The target is DNA polymerase III subunit gamma/tau from Bacteroidia.

Target sequence: MQKVWDEYAAIVKSENTRLSIILSNYKPTLKGPNIISLQLSAPIQAEEIMNSKQDLMAYLREKLSNENLELTVVVNMEEKSTQKQAFTASEKLKIMMEKNPSLSLLTQKFNLDLE

Starting minibinder: SLSKKERDLLFFKYFAELLKKFYKIAKGVSEKEKLDILAKLIEDMTLEELVNVSDYLDGDLGKKFAKLIDKKAAKENN

Predicted structure:
Amino acid sequence: MQKVWDEYAAIVKSENTRLSIILSNYKPTLKGPNIISLQLSAPIQAEEIMNSKQDLMAYLREKLSNENLELTVVVNMEEKSTQKQAFTASEKLKIMMEKNPSLSLLTQKFNLDLE
Amino acid sequence: SLSKKERDLLFFKYFAELLKKFYKIAKGVSEKEKLDILAKLIEDMTLEELVNVSDYLDGDLGKKFAKLIDKKAAKENN
Repeated sequence: MQKVWDEYAAIVKSENTRLSIILSNYKPTLKGPNIISLQLSAPIQAEEIMNSKQDLMAYLREKLSNENLELTVVVNMEEKSTQKQAFTASEKLKIMMEKNPSLSLLTQKFNLDLE
Repeated sequence: SLSKKERDLLFFKYFAELLKKFYKIAKGVSEKEKLDILAKLIEDMTLEELVNVSDYLDGDLGKKFAKLIDKKAAKENN
């Protein structure tokens, strides 16, 4: 199942790059003989999956020879687990500015902080 | 010490937090101006990074951010 899932993600990459990335970021699981379960972090990702559901499921059903396959989507917006560390606002800003210097526009002009 | 993967996850979380604060605080800014600022902020970020940031966004901001990702992807595919 995972191999066919990854094949579809590659097929749609040029047409819908965001969908391709979503499919690559999230592993489907089987919750029964015919039930594919997909747990996503945000509702907008679920919306994109559901918009593509017909084409995705047609591909999976064909390649896996199982016309009874169904998809269940669950959204869980729990904070992703990282080891919590005490960062000052200055340290947080440094991390962000190293990857995106344009953020100075927001933090200076709008007096935003990360506290 | 944090791994590169852990540091990247913190960046995506903190960037999303900053976007939420900007979107909430910038009430005197039109929706068009907000979207133009967001488009400029993401200009140098990769599509993978932007999808990862979207993991921490929801509501109207999340929807508008996803549209900006799709628009950027369309330009890169041409």

Every structure and effect on binding described here is computed, not measured by experiment.

The first mutant combines L19K, F22Y and I37F, and the predicted loss is large. In the starting binder, Phe22 on helix 1 rests against the target's Leu106 and Phe110, Ile37 on helix 2 grazes target Leu105 and Leu106, and Leu19 makes no lasting contact. The mutant cannot be placed reliably on the target. A new hydroxyl, charge or bulky ring may disturb this nonpolar region, but the edits cannot be separated.

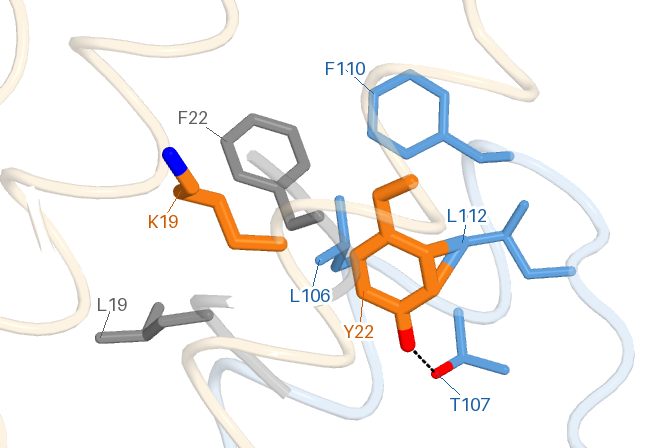
F22Y and L19K, with old side chains in gray, new ones in orange, and target Leu106, Thr107, Phe110 and Leu112 in blue. Each close-up shows one of several predicted models, with close polar atoms joined by dashes; only those that persist from model to model count as bonds in the text.

L18Y with G59S is predicted to boost binding. Binder Leu18, on helix 1, sits among the target's Met96, Leu103, Leu106, Thr107, Leu112 and Leu114. Tyrosine keeps the nonpolar contacts and hydrogen bonds to target Thr107, including its backbone, which suggests a greasy pocket with a polar edge. Nearby, binder Tyr14 gains contact with target Phe87 and Ile95, and binder Glu17 pairs with target Lys92. Binder Ser59 only brushes target Pro43, so L18Y is the likelier contributor. This mutant becomes the incumbent, the design on which further edits are made.

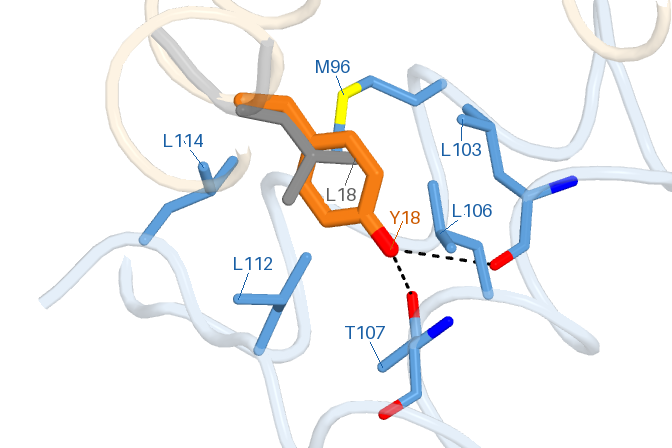
L18Y among target Met96, Leu103, Leu106, Thr107, Leu112 and Leu114.

With I25K and S54A, predicted binding is essentially unchanged. On binder helix 1, Lys25 retains the isoleucine's contact with target Leu112, adding a salt bridge to target Asp113 and a hydrogen bond to the backbone of target Asn111. Such polar contacts may only repay the cost of shedding water. Binder position 54 stays loosely engaged, and neither edit is kept.

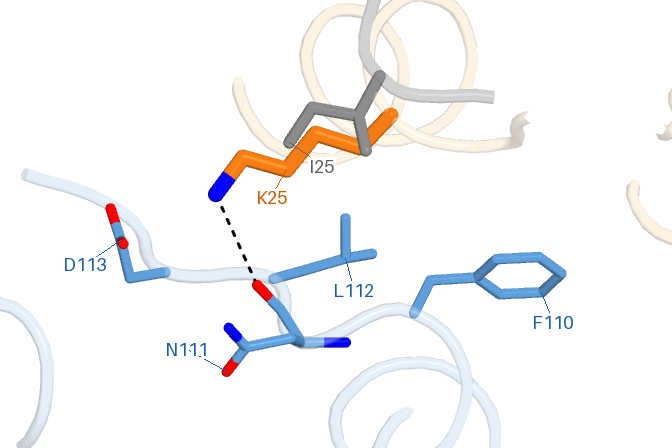
I25K beside target Phe110, Asn111, Leu112 and Asp113.

The mutant carrying R7G and M45I comes out about level with the incumbent in the prediction. Glycine removes the salt bridge from binder Arg7, on helix 1, to target Glu98, while binder loop position 45 skims target Asn100 with either side chain. That salt bridge appears dispensable, but the incumbent stays.

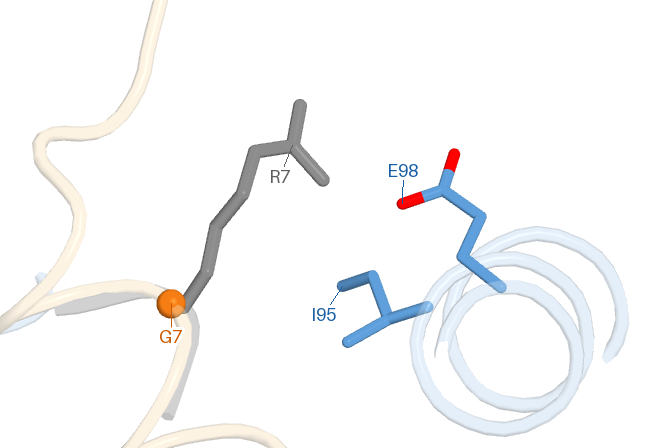
R7G near target Ile95 and Glu98.

L47F with I69L makes a far poorer predicted binder. In the incumbent, Leu47 on helix 3 lies against target Thr17, and Ile69 on helix 4 against target Arg18. No dependable complex emerges for the mutant. A larger ring or altered branching may spoil the fit against this target helix, and both edits are dropped.

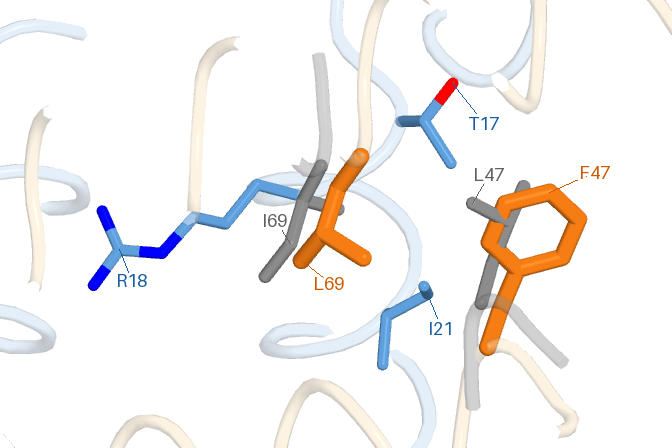
L47F and I69L with target Thr17, Arg18 and Ile21.

F11Y, S54A and L57M together bring a predicted gain. On binder helix 1, Tyr11 preserves the phenylalanine's contacts with target Met96, Lys99 and Asn100 and adds a hydrogen bond to that asparagine. Binder positions 54 and 57 remain marginal contacts, and binder Tyr18 now hydrogen bonds to target Thr107 only through the latter's backbone. The new hydroxyl is a plausible source of the gain, though it is not tested alone. All three edits enter the incumbent.

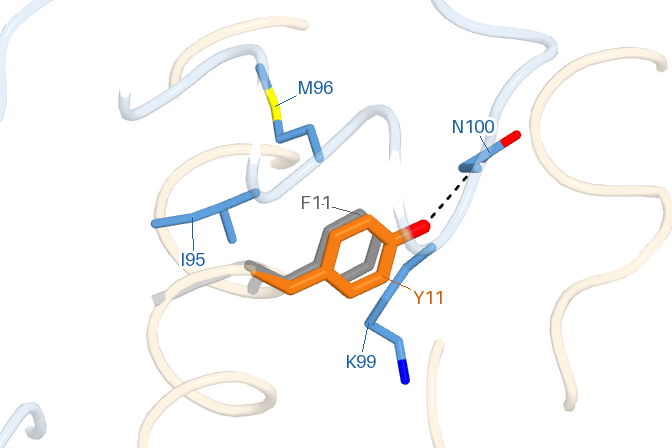
F11Y with target Ile95, Met96, Lys99 and Asn100.

Predicted binding is much weaker with E17K, Y18H and A66L, and the incumbent stands. Before the edits, binder Tyr18 fills the leucine-rich pocket, binder Glu17 lies near target Lys92, and binder Ala66 nestles against target Arg18 and Ile44. The mutant has no trustworthy placement. A smaller, more polar ring in the pocket, repulsion between lysines, or crowding at position 66 could each be responsible.

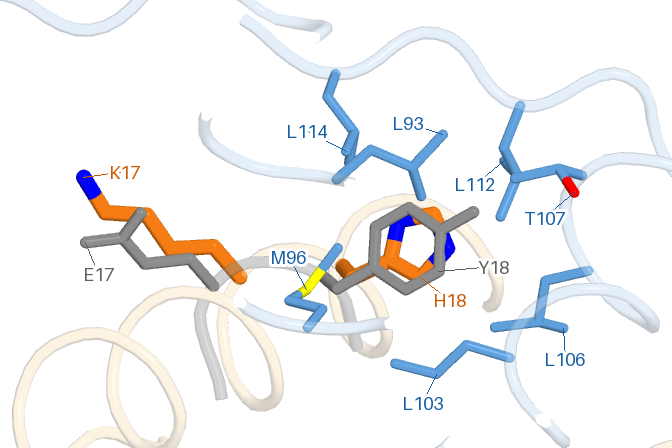
Y18H and E17K with target residues including Met96, Leu103, Thr107 and Leu114.

I37L with Y56L falls far behind in the prediction and is set aside. The incumbent's Ile37 meets target Leu106 and Phe110, and its Tyr56, on helix 3, lies along target Lys80. The mutant's contacts are too uncertain to read. Leucine is hydrophobic but reproduces neither isoleucine's branching nor tyrosine's flat face, so shape may matter at one or both sites.

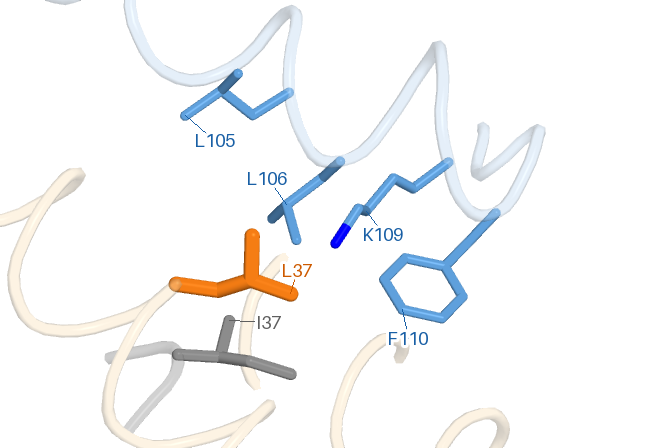
I37L beside target Leu105, Leu106, Lys109 and Phe110.

Combining I25V and L47Y is predicted to diminish binding sharply. Valine shortens the binder side chain that touches target Leu112, and tyrosine enlarges the one touching target Thr17. No convincing complex results, so neither is kept. Because an aromatic residue at binder position 47 again accompanies a large loss, suspicion falls mainly there.

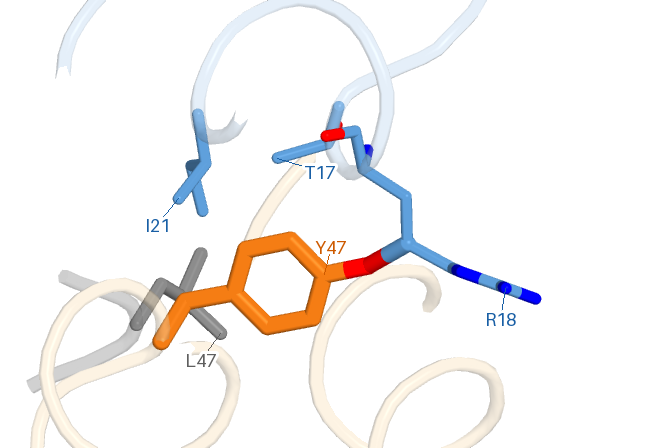
L47Y near target Thr17, Arg18 and Ile21.

Pairing L47Y with I69F also gives a large predicted loss, leaving the incumbent in place. Rings replace the aliphatic side chains facing target Thr17 and Arg18, and the binding arrangement becomes uncertain. Too little room for a ring at binder position 47 would explain every mutant with one, although each carries a second edit.

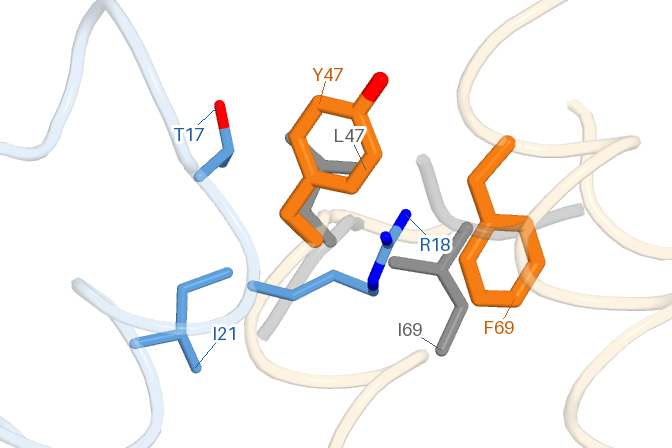
L47Y and I69F with target Thr17, Arg18 and Ile21.

The E17Q and A66G mutant is a much poorer predicted binder and is discarded. On binder helix 4, Ala66 contacts target Arg18 and Ile44, whereas glycine scarcely reaches the arginine. Binder Glu48 also loses contact with target Ile21. Removing the methyl group may leave a gap and loosen the helix. Binder Gln17 could contribute too, since it lacks the negative charge near target Lys92 and instead grazes target Leu114.

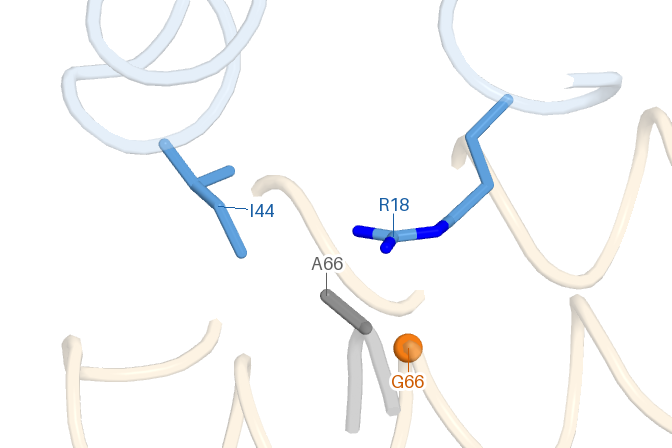
A66G beside target Arg18 and Ile44.

K13H with I25T leaves predicted binding about where it was. Binder position 13 has no persistent target partner before or after. Binder Thr25 makes only slight contact with target Leu112, which binder Lys21 also ceases to touch. Together with the lysine mutant, this suggests that position 25 tolerates polar side chains. The incumbent is retained.

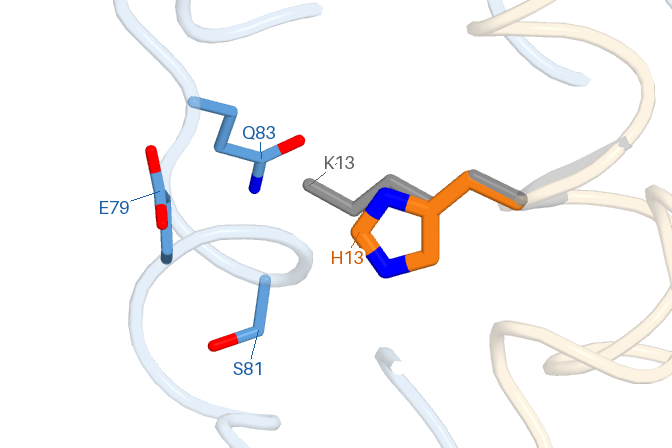
K13H with target Glu79, Ser81 and Gln83.

A54L and Y56F come out far behind in the prediction and are not adopted. On the incumbent's helix 3, Ala54 lightly touches target Ala42, Ile44 and Gln45, while Tyr56 leans on target Lys80. With no reliable structure for the mutant complex, contacts cannot tell us whether the added bulk or the missing hydroxyl matters more.

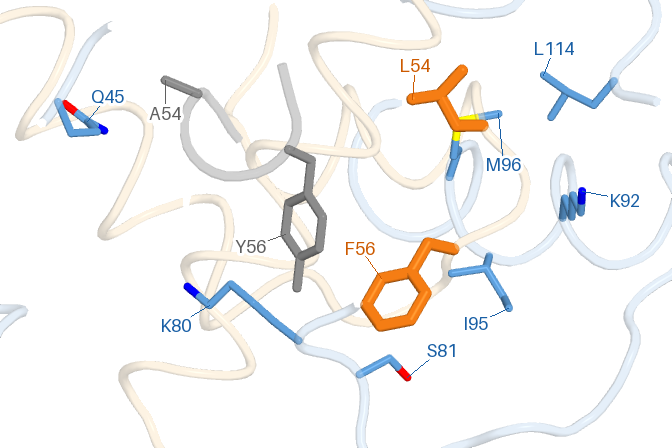
Y56F and A54L, with the mutant overlaid on the earlier design's pose and target residues including Gln45, Lys80 and Ser81.

A large predicted loss follows from D8E, E33D and V51T, so the incumbent holds. Its Asp8 pairs with target Lys99, its Glu33 approaches target Lys109, and its Val51, on helix 3, presses against target Arg18 and Ile21. The mutant finds no well-defined position. Threonine may put a hydroxyl where a methyl fits better, though the altered reach of either acid could also count.

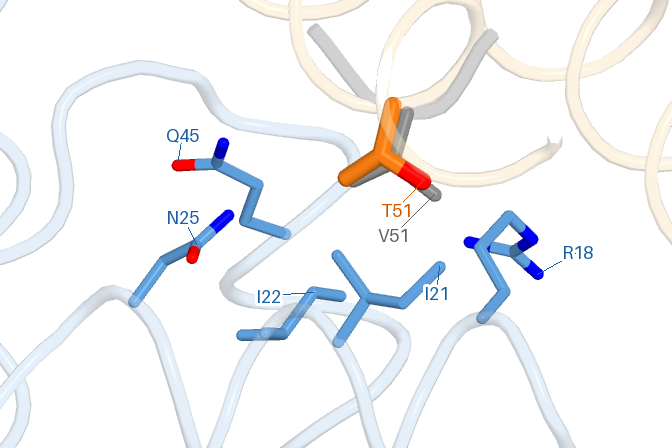
V51T among target Arg18, Ile21, Ile22, Asn25 and Gln45.

With L9E and A54L, predicted binding is stronger. Binder Leu9, on helix 1, has no regular target partner, but glutamate there forms a salt bridge with target Lys80. Binder Leu54 settles against target Ile44 and Gln45, which alanine hardly reaches, while binder Leu47 loses contact with target Thr17. Charge pairing and fuller packing may both help, and both edits join the incumbent. Since leucine can fit at position 54, Y56F becomes the likelier cause of the earlier loss with A54L.

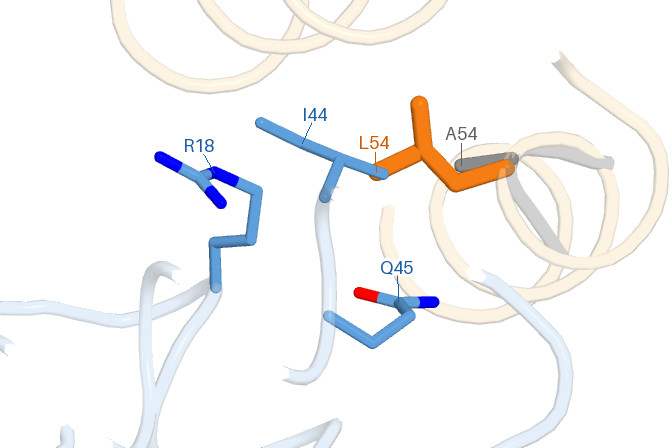
A54L with target Arg18, Ile44 and Gln45.

E9W with A66L is predicted to diminish binding greatly and is rejected. Binder Trp9 touches target Lys80 but cannot form the salt bridge. Binder Leu66 still meets target Arg18 and Ile44, yet binder Asn77 loses its hydrogen bond to the backbone of target Ser14, and binder Glu17 its pairing with target Lys92. Leucine may nudge helix 4 out of position, an effect that cannot be separated from the lost charge.

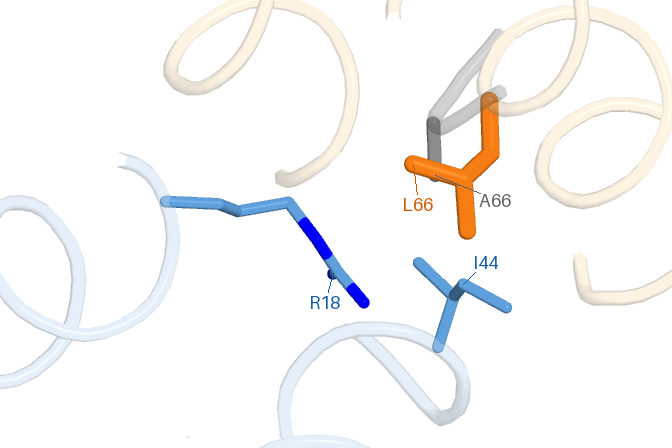
A66L beside target Arg18 and Ile44.

For Y18F with G62L, predicted binding is far weaker. The incumbent's Tyr18 occupies its pocket, now hydrogen bonding to the backbone of target Leu112, and its Gly62 on helix 4 sits close to target Ile44. The mutant yields no credible complex. Phenylalanine cannot make that hydrogen bond, and leucine may be too large for the glycine's space. Neither edit is kept.

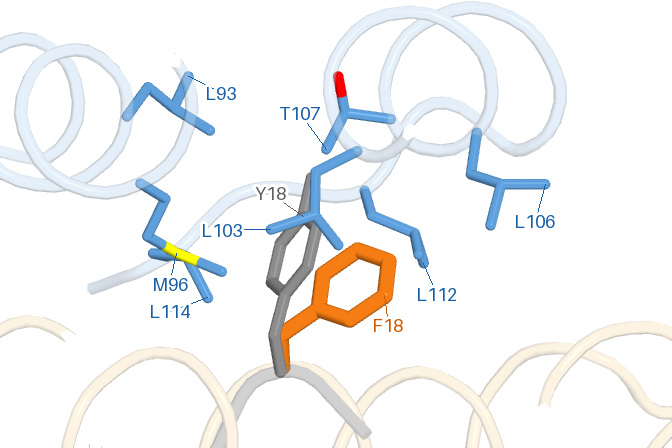
Y18F amid target residues including Met96, Leu103, Leu106, Thr107 and Leu112.

The best design overall carries L9E, F11Y, L18Y, S54L (by way of alanine), L57M and G59S. It is a far better predicted binder than the start, and its interface is modelled with confidence.

Final sequence: SLSKKERDELYFKYFAEYLKKFYKIAKGVSEKEKLDILAKLIEDMTLEELVNVLDYMDSDLGKKFAKLIDKKAAKENN

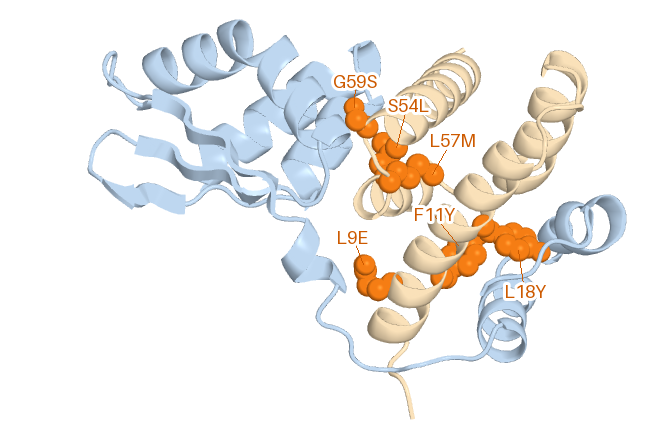
The final complex, with the target in pale blue, the binder in pale orange, and side chains that differ from the start as orange spheres.

The predictions favor a binder that covers the target's hydrophobic surface from Met96 to Leu114 with aromatic residues on helix 1, at positions 11, 14, 15, 18 and 22, supported by Ile37 and Leu41 on helix 2. Tyrosine appears to suit binder positions 11 and 18, where the ring packs and the hydroxyl finds a partner. Around this core, acids at binder positions 8, 9, 17, 33 and 49 meet target lysines.

On the target's other patch, around Arg18, Ile21, Ile44 and Gln45, the predictions favor closely sized aliphatic side chains: the binder's Val51, Leu54, Ala66 and Ile69. Beside them, binder Asp55 hydrogen bonds to target Tyr26 and Gln45 and joins binder Tyr56 against target Lys80. Binder positions 7, 13 and 45 look more forgiving.

The changes to avoid, with the caution that all were tried alongside other edits, are a ring at binder position 47, glycine or leucine at 66, and replacement of the tyrosine at 18 or 56.